# Reshaping a nanobody interface on a DUF7668 domain, one swap at a time

The target is the DUF7668 domain-containing protein from Pseudomonas xanthosomatis, and the binder is a nanobody; residues in both are numbered sequentially along the chains shown.

Target sequence: MTIPNKTIDEIRELIAALSTWDFSTIAQKNWQGRTVTADLERVMLEYGGTFTPPPNNFFDYAECYDLEGGAGCLIEVPLWTIEAGKSDLVITIDFDNTSKSVCINDLRVP

Starting nanobody: EVQLVESGGGVVQPGGSLRLSCVASRIPISQMVIAWYRQTPGNQRDWLATITLSDRTAYADSVKGRFTVSRDNAKNTVYLQMNSLRPEDTALYYCRDQKRGYWGQGTLVTVSS

In silico complex, binder last:
């Protein structure tokens, strides 16, 4: 499915908040979904290095996996670090096409 | 405007120890994710260690087991304890506020006999 530009902008803001350790914004915006803030922190900490907000063209690297009936999609996006640029640490985001909302599904190295 | 000031650098023999300090102003260190880096001339800064808001820590492989980062909120300070120092640890050491991207000025560590 085509992801609306407004949703891409929200995903950018979500990834920027995560990459700058701004878990208060993630909670305030209800972006954490079923994830636990302490687990997100642990994954980033164990990965190491220096996370940065995503580049303007970050969505060119996204992989989208449509759900049945146009209900939404899972969107996989890499995080960025100073050391590697585009990293192999991937955030998976739930997009709900009914509510037009996003939240974090998972954060891991595939 | 946040300021971070590193101190505690100096000259030490191989196998020796030093403790570096990163003192914050204007914002409590308890609200910061702080990382340590080092830099040699002509090279980019290397990440060494991070301490989170919940005092969880991680280290680069090159320093794991020898360096320890800790936080003292009462002194508004993050420390880097450096043990078993080697000549290749000679560098300018920086702390950084990981949320805001601000750097300290650096403190020089020289490890030589």
């Amino acid at each position: 499915m085509t992801i609306p530009n407004k949703t891409i902008d929200e995903i950018r803001e979500l990834i920027a908040a995560l990459s700058t350790w701004d878990f208060s914004t993630i909670a305030q915006k209800n972006w954490q979904g079923r994830t636990v803030t302490a687990d997100l922190e642990r994954v980033m900490l164990e990965y190491g290095g220096t996370f940065t907000p995503p580049p303007n063209n970050f969505f060119d690297y996204a992989e989208c996996y449509d759900l049945e009936g146009g209900a939404g999609c899972l969107i996989e996006v890499p995080l960025w670090t100073i050391e590697a640029g585009k990293s192999d640490l991937v955030i998976t985001i739930d997009f709900d096409n009914t509510s037009k909302s996003v939240c974090i599904n998972d954060l891991r190295v595939p | 405007e946040v300021q971070l000031v590193e101190s505690g650098g100096g000259v030490v023999q191989p196998g020796g120890s030093l403790r570096l300090s990163c003192v914050a102003s204007r914002i409590p260190i308890s609200q910061m994710v702080i990382a340590w880096y080092r830099q040699t001339p002509g090279n980019q800064r290397d990440w060494l260690a991070t301490i989170t808001l919940s005092d969880r820590t991680a280290y680069a492989d090159s320093v794991k087991g020898r360096f320890t980062v800790s936080r003292d909120n009462a002194k508004n300070t993050v420390y880097l304890q450096m043990n078993s120092l080697r000549p290749e640890d000679t560098a300018l050491y920086y702390c950084r506020d990981q949320k805001r991207g601000y750097w300290g000025q650096g403190t020089l560590v020289t490890v030589s006999s």

Every structure here is a computed model, and whether a swap helped, hurt or left binding unchanged was also judged by computation, not measured at the bench.

## 1. R56M

The first design swapped a long, charged arginine in the nanobody's CDR2 for methionine, which is uncharged and flexible. It is predicted to improve binding, so M56 was carried into the parent. In the starting model, R56 hydrogen-bonded to the backbone of the target's A38, but its positive charge also sat close to another positive charge, the target's R42. M56 gave up that hydrogen bond and instead packed against four target residues: A38, E41, R42 and L45. A likely reason for the gain is that the swap removed a like-charge clash and put a greasy side chain against a partly nonpolar helical surface.

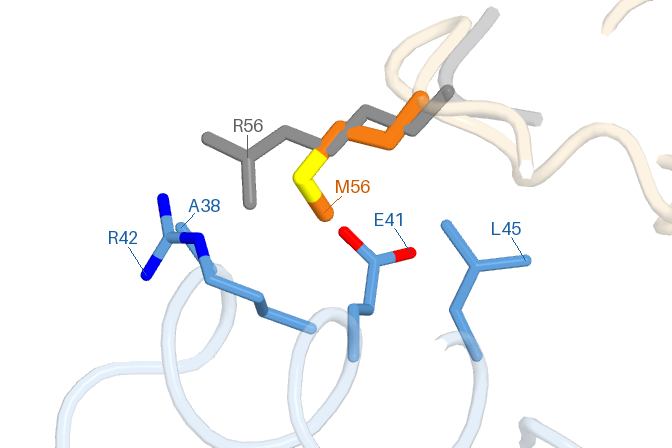
R56M in close-up, with the old side chain in gray, the new one in orange and the target's A38, E41, R42 and L45 in blue. The close-ups each come from a single predicted structure, whose polar contacts are dashed; the text follows the consensus of the predictions, so the two can differ.

## 2. S54Y

Two positions before M56, still in CDR2, this design replaced a small serine with a large aromatic tyrosine. Predicted affinity fell, and the parent kept S54. The serine had made a hydrogen bond to the target's E41, a negatively charged helix residue. Y54 still lay against E41, but the hydrogen bond was gone from the model. Tyrosine has a hydroxyl of its own, so the swap did not rule out polar contact in principle. The loss probably reflects the ring's bulk, which put surface contact where a compact polar one had been.

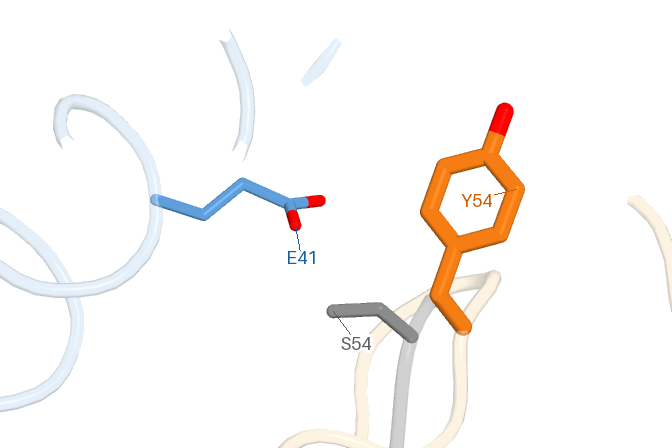
S54Y in close-up, beside the target's E41.

## 3. Q31L

Here a polar glutamine in CDR1 became a nonpolar leucine of similar size. Predicted binding stayed about the same, and the parent was left unchanged. Neither Q31 nor L31 held any lasting contact with the target in the models. That fits the flat result: if a side chain does not meet the target, changing its polarity has little direct way to alter the interface.

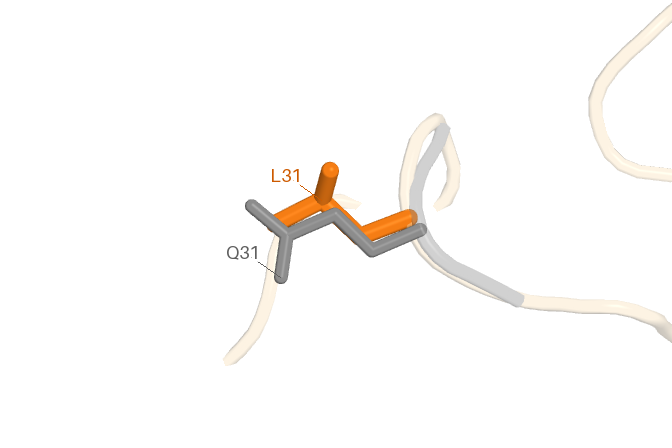
Q31L in close-up, where no target residue lies near enough to be drawn.

## 4. A58R

This swap put a long, positively charged arginine in place of a tiny alanine near the end of CDR2. The result is a poorer predicted binder than the parent, so A58 stayed. The alanine had rested against the target's L45. R58 kept that contact and added more: it packed against E46 and hydrogen-bonded to that residue's backbone, while the backbone of the binder's L53 picked up a hydrogen bond to E41. On paper this looks like a richer interface, with opposite charges brought together at E46. The contacts do not explain the drop, and they are a reminder that a longer list of contacts need not mean tighter predicted binding.

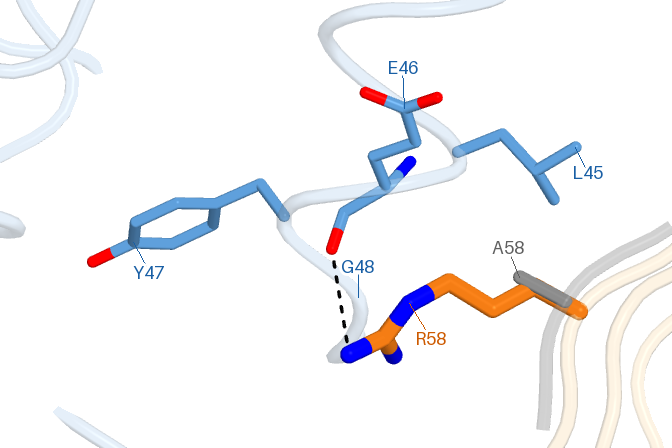
A58R in close-up, with the target's L45, E46, Y47 and G48.

## 5. M56I

Position 56 came up again, this time with isoleucine replacing the parent's methionine. Both are nonpolar, but isoleucine is shorter and branched close to the backbone. Predicted affinity fell sharply, and M56 was kept. Where the methionine had reached A38, E41, R42 and L45 on the target, I56 touched only A38 and L45. Nonpolar character alone therefore seems not to be enough here; the likely shortfall is reach, since the stubbier side chain no longer covered E41 and R42.

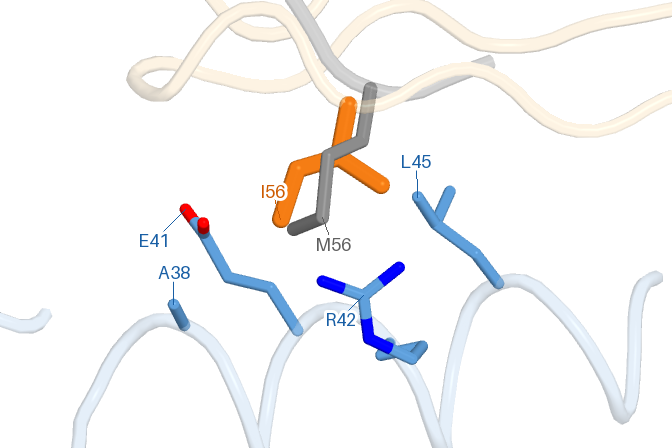
M56I in close-up, with the target's A38, E41, R42 and L45.

## 6. M56Y

The next design tried an aromatic residue at the same CDR2 position, trading methionine for tyrosine. This too is predicted to impair binding by a wide margin, and the parent did not change. Y56 is larger than M56, yet its modelled contacts shrank from four target residues to one, A38. E41, R42 and L45 were all left without their partner. A plausible reading is that a rigid ring cannot adapt to this patch of helix as a flexible methionine chain can.

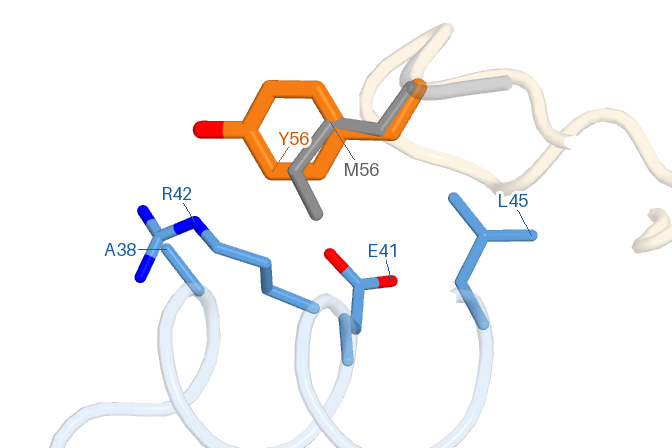
M56Y in close-up, with the target's A38, E41, R42 and L45.

## 7. Q98Y

Attention moved to CDR3, where a polar glutamine was replaced with tyrosine. The swap made a much poorer predicted binder, so Q98 remained. In the parent, Q98 only brushed the target's T20, W21, G49 and T50. Y98 settled more firmly against W21, one aromatic ring near another, and three backbone hydrogen bonds appeared elsewhere: from the binder's L53 and S54 to E41, and between K99 and the target's T20. But W47, a framework tryptophan, lost its packing against the target's G48 and G49. That loss may be what outweighed the gains, with the bulky new ring disturbing a neighboring contact.

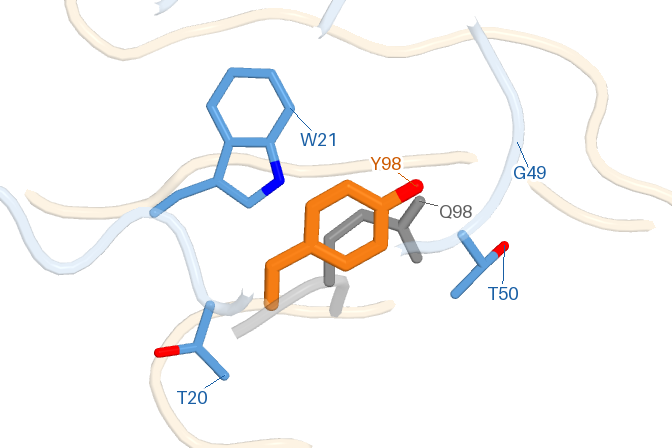
Q98Y in close-up, with the target's T20, W21, G49 and T50.

## 8. M56W

Tryptophan, the largest side chain of all, was the next replacement for M56. Predicted binding dropped by a large amount, and the methionine stayed in the parent. W56 did no more than graze the target's L45, and the contacts with A38, E41 and R42 disappeared. As with tyrosine, extra size did not become extra contact. The inference is again about fit: a wide, stiff ring system appears unable to nestle where the slimmer methionine does.

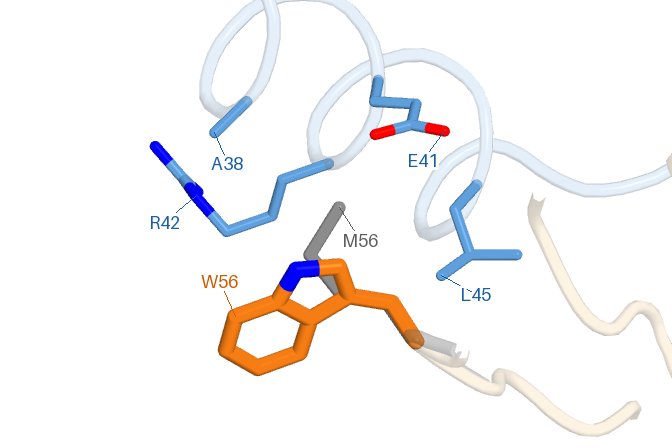
M56W in close-up, with the target's A38, E41, R42 and L45.

## 9. L53D

In this design a nonpolar leucine in CDR2 gave way to a negatively charged aspartate. It is a better predicted binder than the parent, and D53 was carried forward alongside M56. The contacts would not have suggested it. L53 had only skimmed the target's W21 and E41, while D53 sat near E41, which is also negatively charged, an arrangement that normally costs something. K99 in CDR3 also lost its contact with the target's D22. Nothing in the modelled interface accounts for the gain. The most that can be said is that the leucine had little contact to lose.

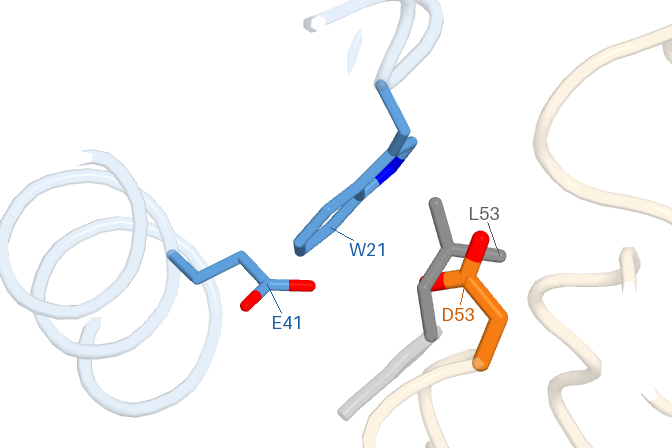
L53D in close-up, with the target's W21 and E41.

## 10. S54L

Serine 54 was next exchanged for leucine, which is larger, nonpolar and unable to hydrogen-bond through its side chain. The predictions put this design level with the parent, which kept its serine. The hydrogen bond from S54 to the target's E41 was lost, but L54 packed against both A38 and E41. The two effects may roughly cancel, with nonpolar contact making up for a lost polar one.

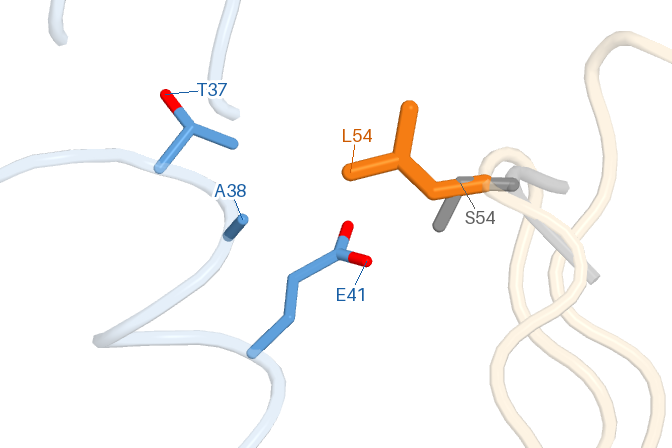
S54L in close-up, with the target's T37, A38 and E41.

## 11. D53Y

This swap replaced the newly adopted aspartate with tyrosine, removing a negative charge and adding an aromatic ring. Predicted affinity fell, and D53 stayed in place. Y53 made glancing contact with the target's W21, F23 and E41, and it no longer placed a like charge beside E41. Those changes might have been expected to help, so the contacts leave the drop unexplained. One cautious inference is that a large, mostly nonpolar ring gains little where it can only skim the surface.

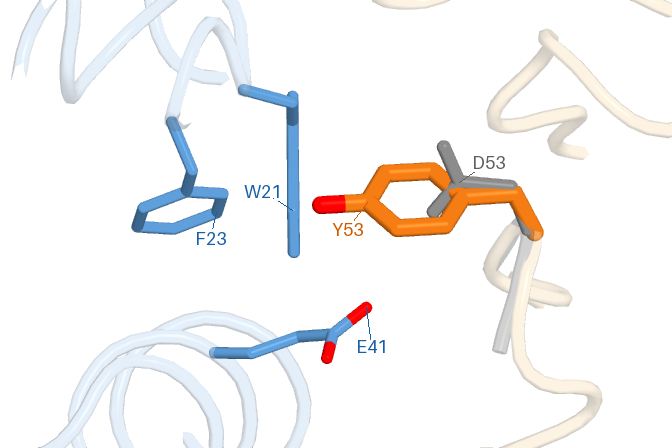
D53Y in close-up, with the target's W21, F23 and E41.

## 12. A58Y

Back at position 58, tyrosine took the place of the small alanine that rested on the target's L45. The design is predicted to bind far less well, and A58 was retained. The modelling did not settle on a trustworthy arrangement of the two proteins, so individual contacts cannot be read from it. Since the swap put a bulky ring where there had been a single methyl group, crowding is a reasonable suspicion, though no more than that.

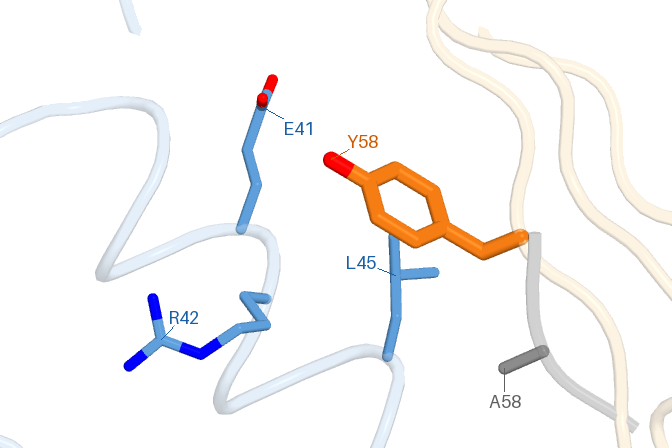
A58Y in close-up, with the target's E41, R42 and L45.

## 13. S54W

Tryptophan was then placed at position 54, in the middle of CDR2. This made a poorer predicted binder, and the parent held on to S54. The serine's hydrogen bond to the target's E41 vanished, and W54 merely skimmed that residue. Unlike L54, which had found nonpolar contact with A38 and E41, the tryptophan gained nothing visible in exchange for the lost bond. Its size probably kept it from fitting closely.

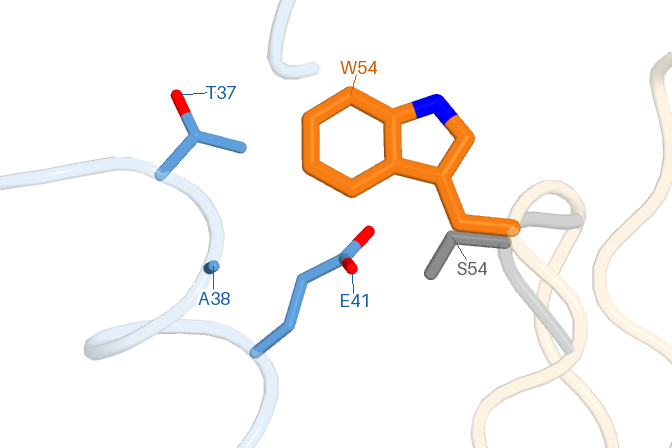
S54W in close-up, with the target's T37, A38 and E41.

## 14. A58G

This design trimmed position 58 to glycine, removing the alanine's methyl group and leaving no side chain beyond hydrogen. It is predicted to improve binding, so G58 joined M56 and D53 in the parent. The direct contact with the target's L45 thinned to a light touch, but nearby M56 now packed against A38, a contact missing from the parent's model just before the swap. The gain may come from room: with less bulk at 58, the methionine could settle better against the helix.

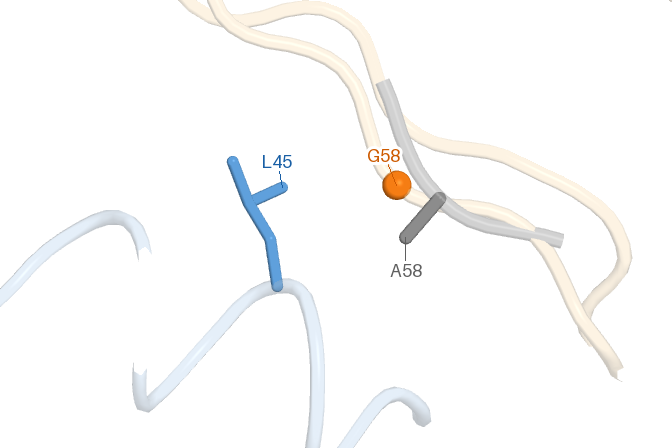
A58G in close-up, with the target's L45.

## 15. V33I

In CDR1, valine 33 became isoleucine, a nonpolar side chain just one carbon larger. Predicted binding worsened, and V33 was kept. Both residues packed against the target's W21, so the local contact looked unchanged. The difference lay in CDR2, where T52 and S54 both lost their hydrogen bonds to the target's E41. The extra carbon may have nudged the fit enough to cost those polar contacts.

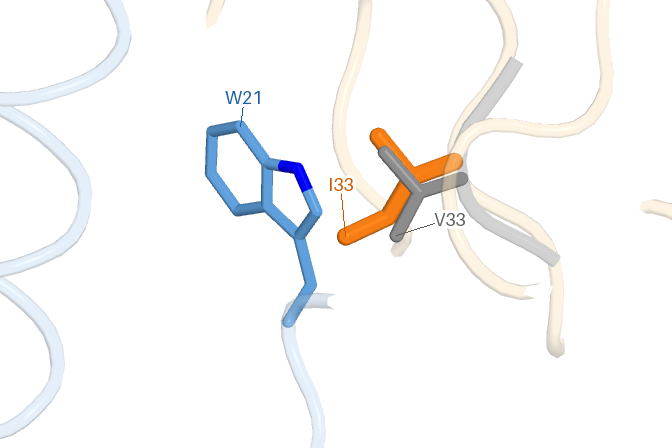
V33I in close-up, with the target's W21.

## 16. G58P

Proline replaced the new glycine at position 58, exchanging the most flexible residue for the most rigid. Predicted affinity fell steeply, and G58 stayed. No dependable bound arrangement came out of the modelling, so there are no contacts to compare with the glycine's light touch on the target's L45. Proline's ring restricts the backbone and cannot offer a backbone N–H for hydrogen bonding, either of which could upset the loop.

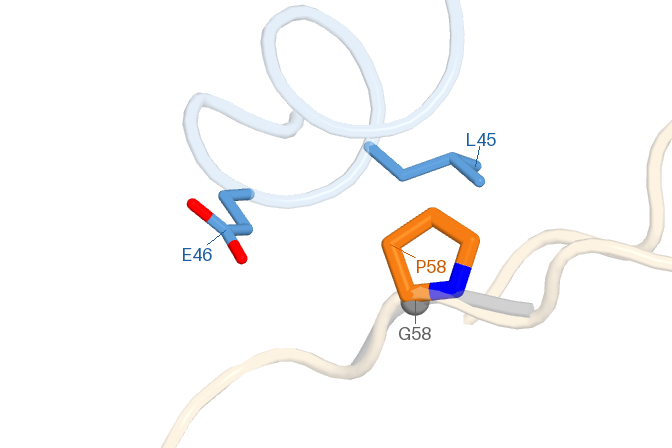
G58P in close-up, with the variant laid onto the earlier design's pose beside the target's L45 and E46.

## 17. R100N

Near the end of CDR3, a positively charged arginine was swapped for a shorter, neutral asparagine. Predicted binding was essentially unchanged, and R100 stayed in the parent. Neither side chain held a lasting contact with the target. The backbone of the binder's T57 did gain a hydrogen bond to R42, but with no visible benefit in the prediction. As at position 31, a side chain away from the target seems to have little influence.

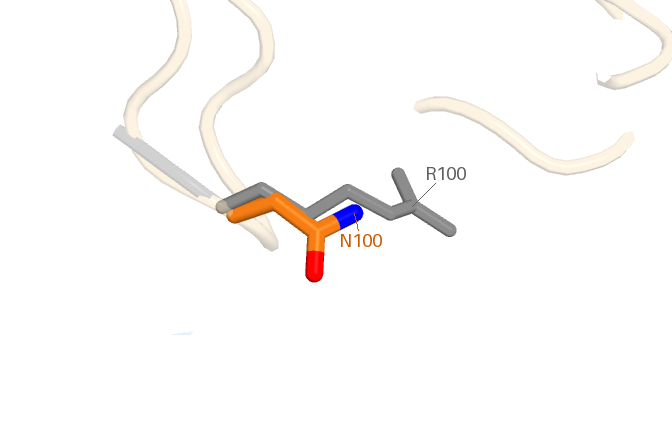
R100N in close-up, where no target residue lies near enough to be drawn.

## 18. G58E

The last design put glutamate, long and negatively charged, in place of G58. It is predicted to impair binding severely, and the glycine remained. E58 packed against the target's L45 more fully than glycine had, but M56 lost its contact with A38. This mirrors the glycine swap, where that same contact had appeared. A probable explanation is that side-chain bulk at 58 gains a little at L45 while disturbing the more valuable methionine next door.

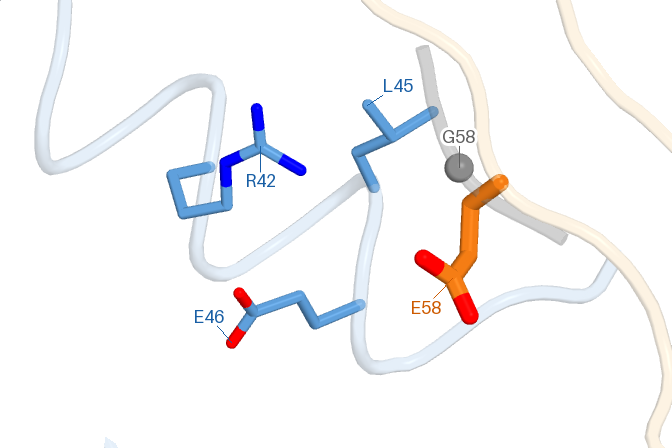
G58E in close-up, with the target's R42, L45 and E46.

## The best design

The best design carries three swaps, R56M, L53D and A58G, and is predicted to bind far better than the starting nanobody.

Final nanobody: EVQLVESGGGVVQPGGSLRLSCVASRIPISQMVIAWYRQTPGNQRDWLATITDSDMTGYADSVKGRFTVSRDNAKNTVYLQMNSLRPEDTALYYCRDQKRGYWGQGTLVTVSS

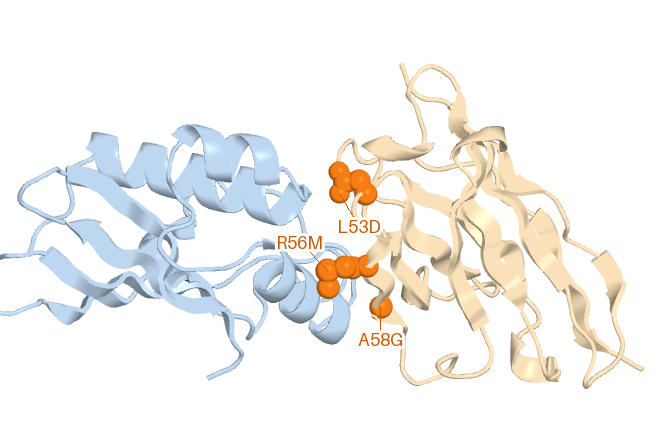
The whole final complex, with the target in pale blue, the binder in pale orange and the side chains that differ from the start shown as orange spheres.

## What this target wants from a binder

The predictions favor a CDR2 that lies closely along the target's helical patch of A38, E41, R42 and L45. Position 56 matters most clearly: it wants a long, flexible, nonpolar side chain. Methionine outdid arginine, while isoleucine, tyrosine and tryptophan all fell far short of it. Position 58 wants as little side chain as possible, with glycine ahead of alanine; arginine, tyrosine and glutamate all lost ground, and so did rigid proline.

At position 54, a small polar serine that can hydrogen-bond to E41 is a sound choice. Leucine matched it, but the big aromatics did not. Position 53 favored aspartate over leucine and tyrosine, for reasons the contacts do not reveal, so that preference is best not stretched into a general rule about charge near E41.

Around this core, V33 suits the target's W21 better than the slightly larger isoleucine, and Q98 is better left without a bulky ring that may cost W47 its place against G48 and G49. Y37, W47, T50, T52, R96 and K99 also line the modelled interface, but none was varied, so their contacts are a reason to keep them, not proof of what they need. Positions 31 and 100, away from the target, tolerated the one swap tried at each. Above all, the predictions advise against filling space for its own sake: on this surface, a close fit counted for more than size.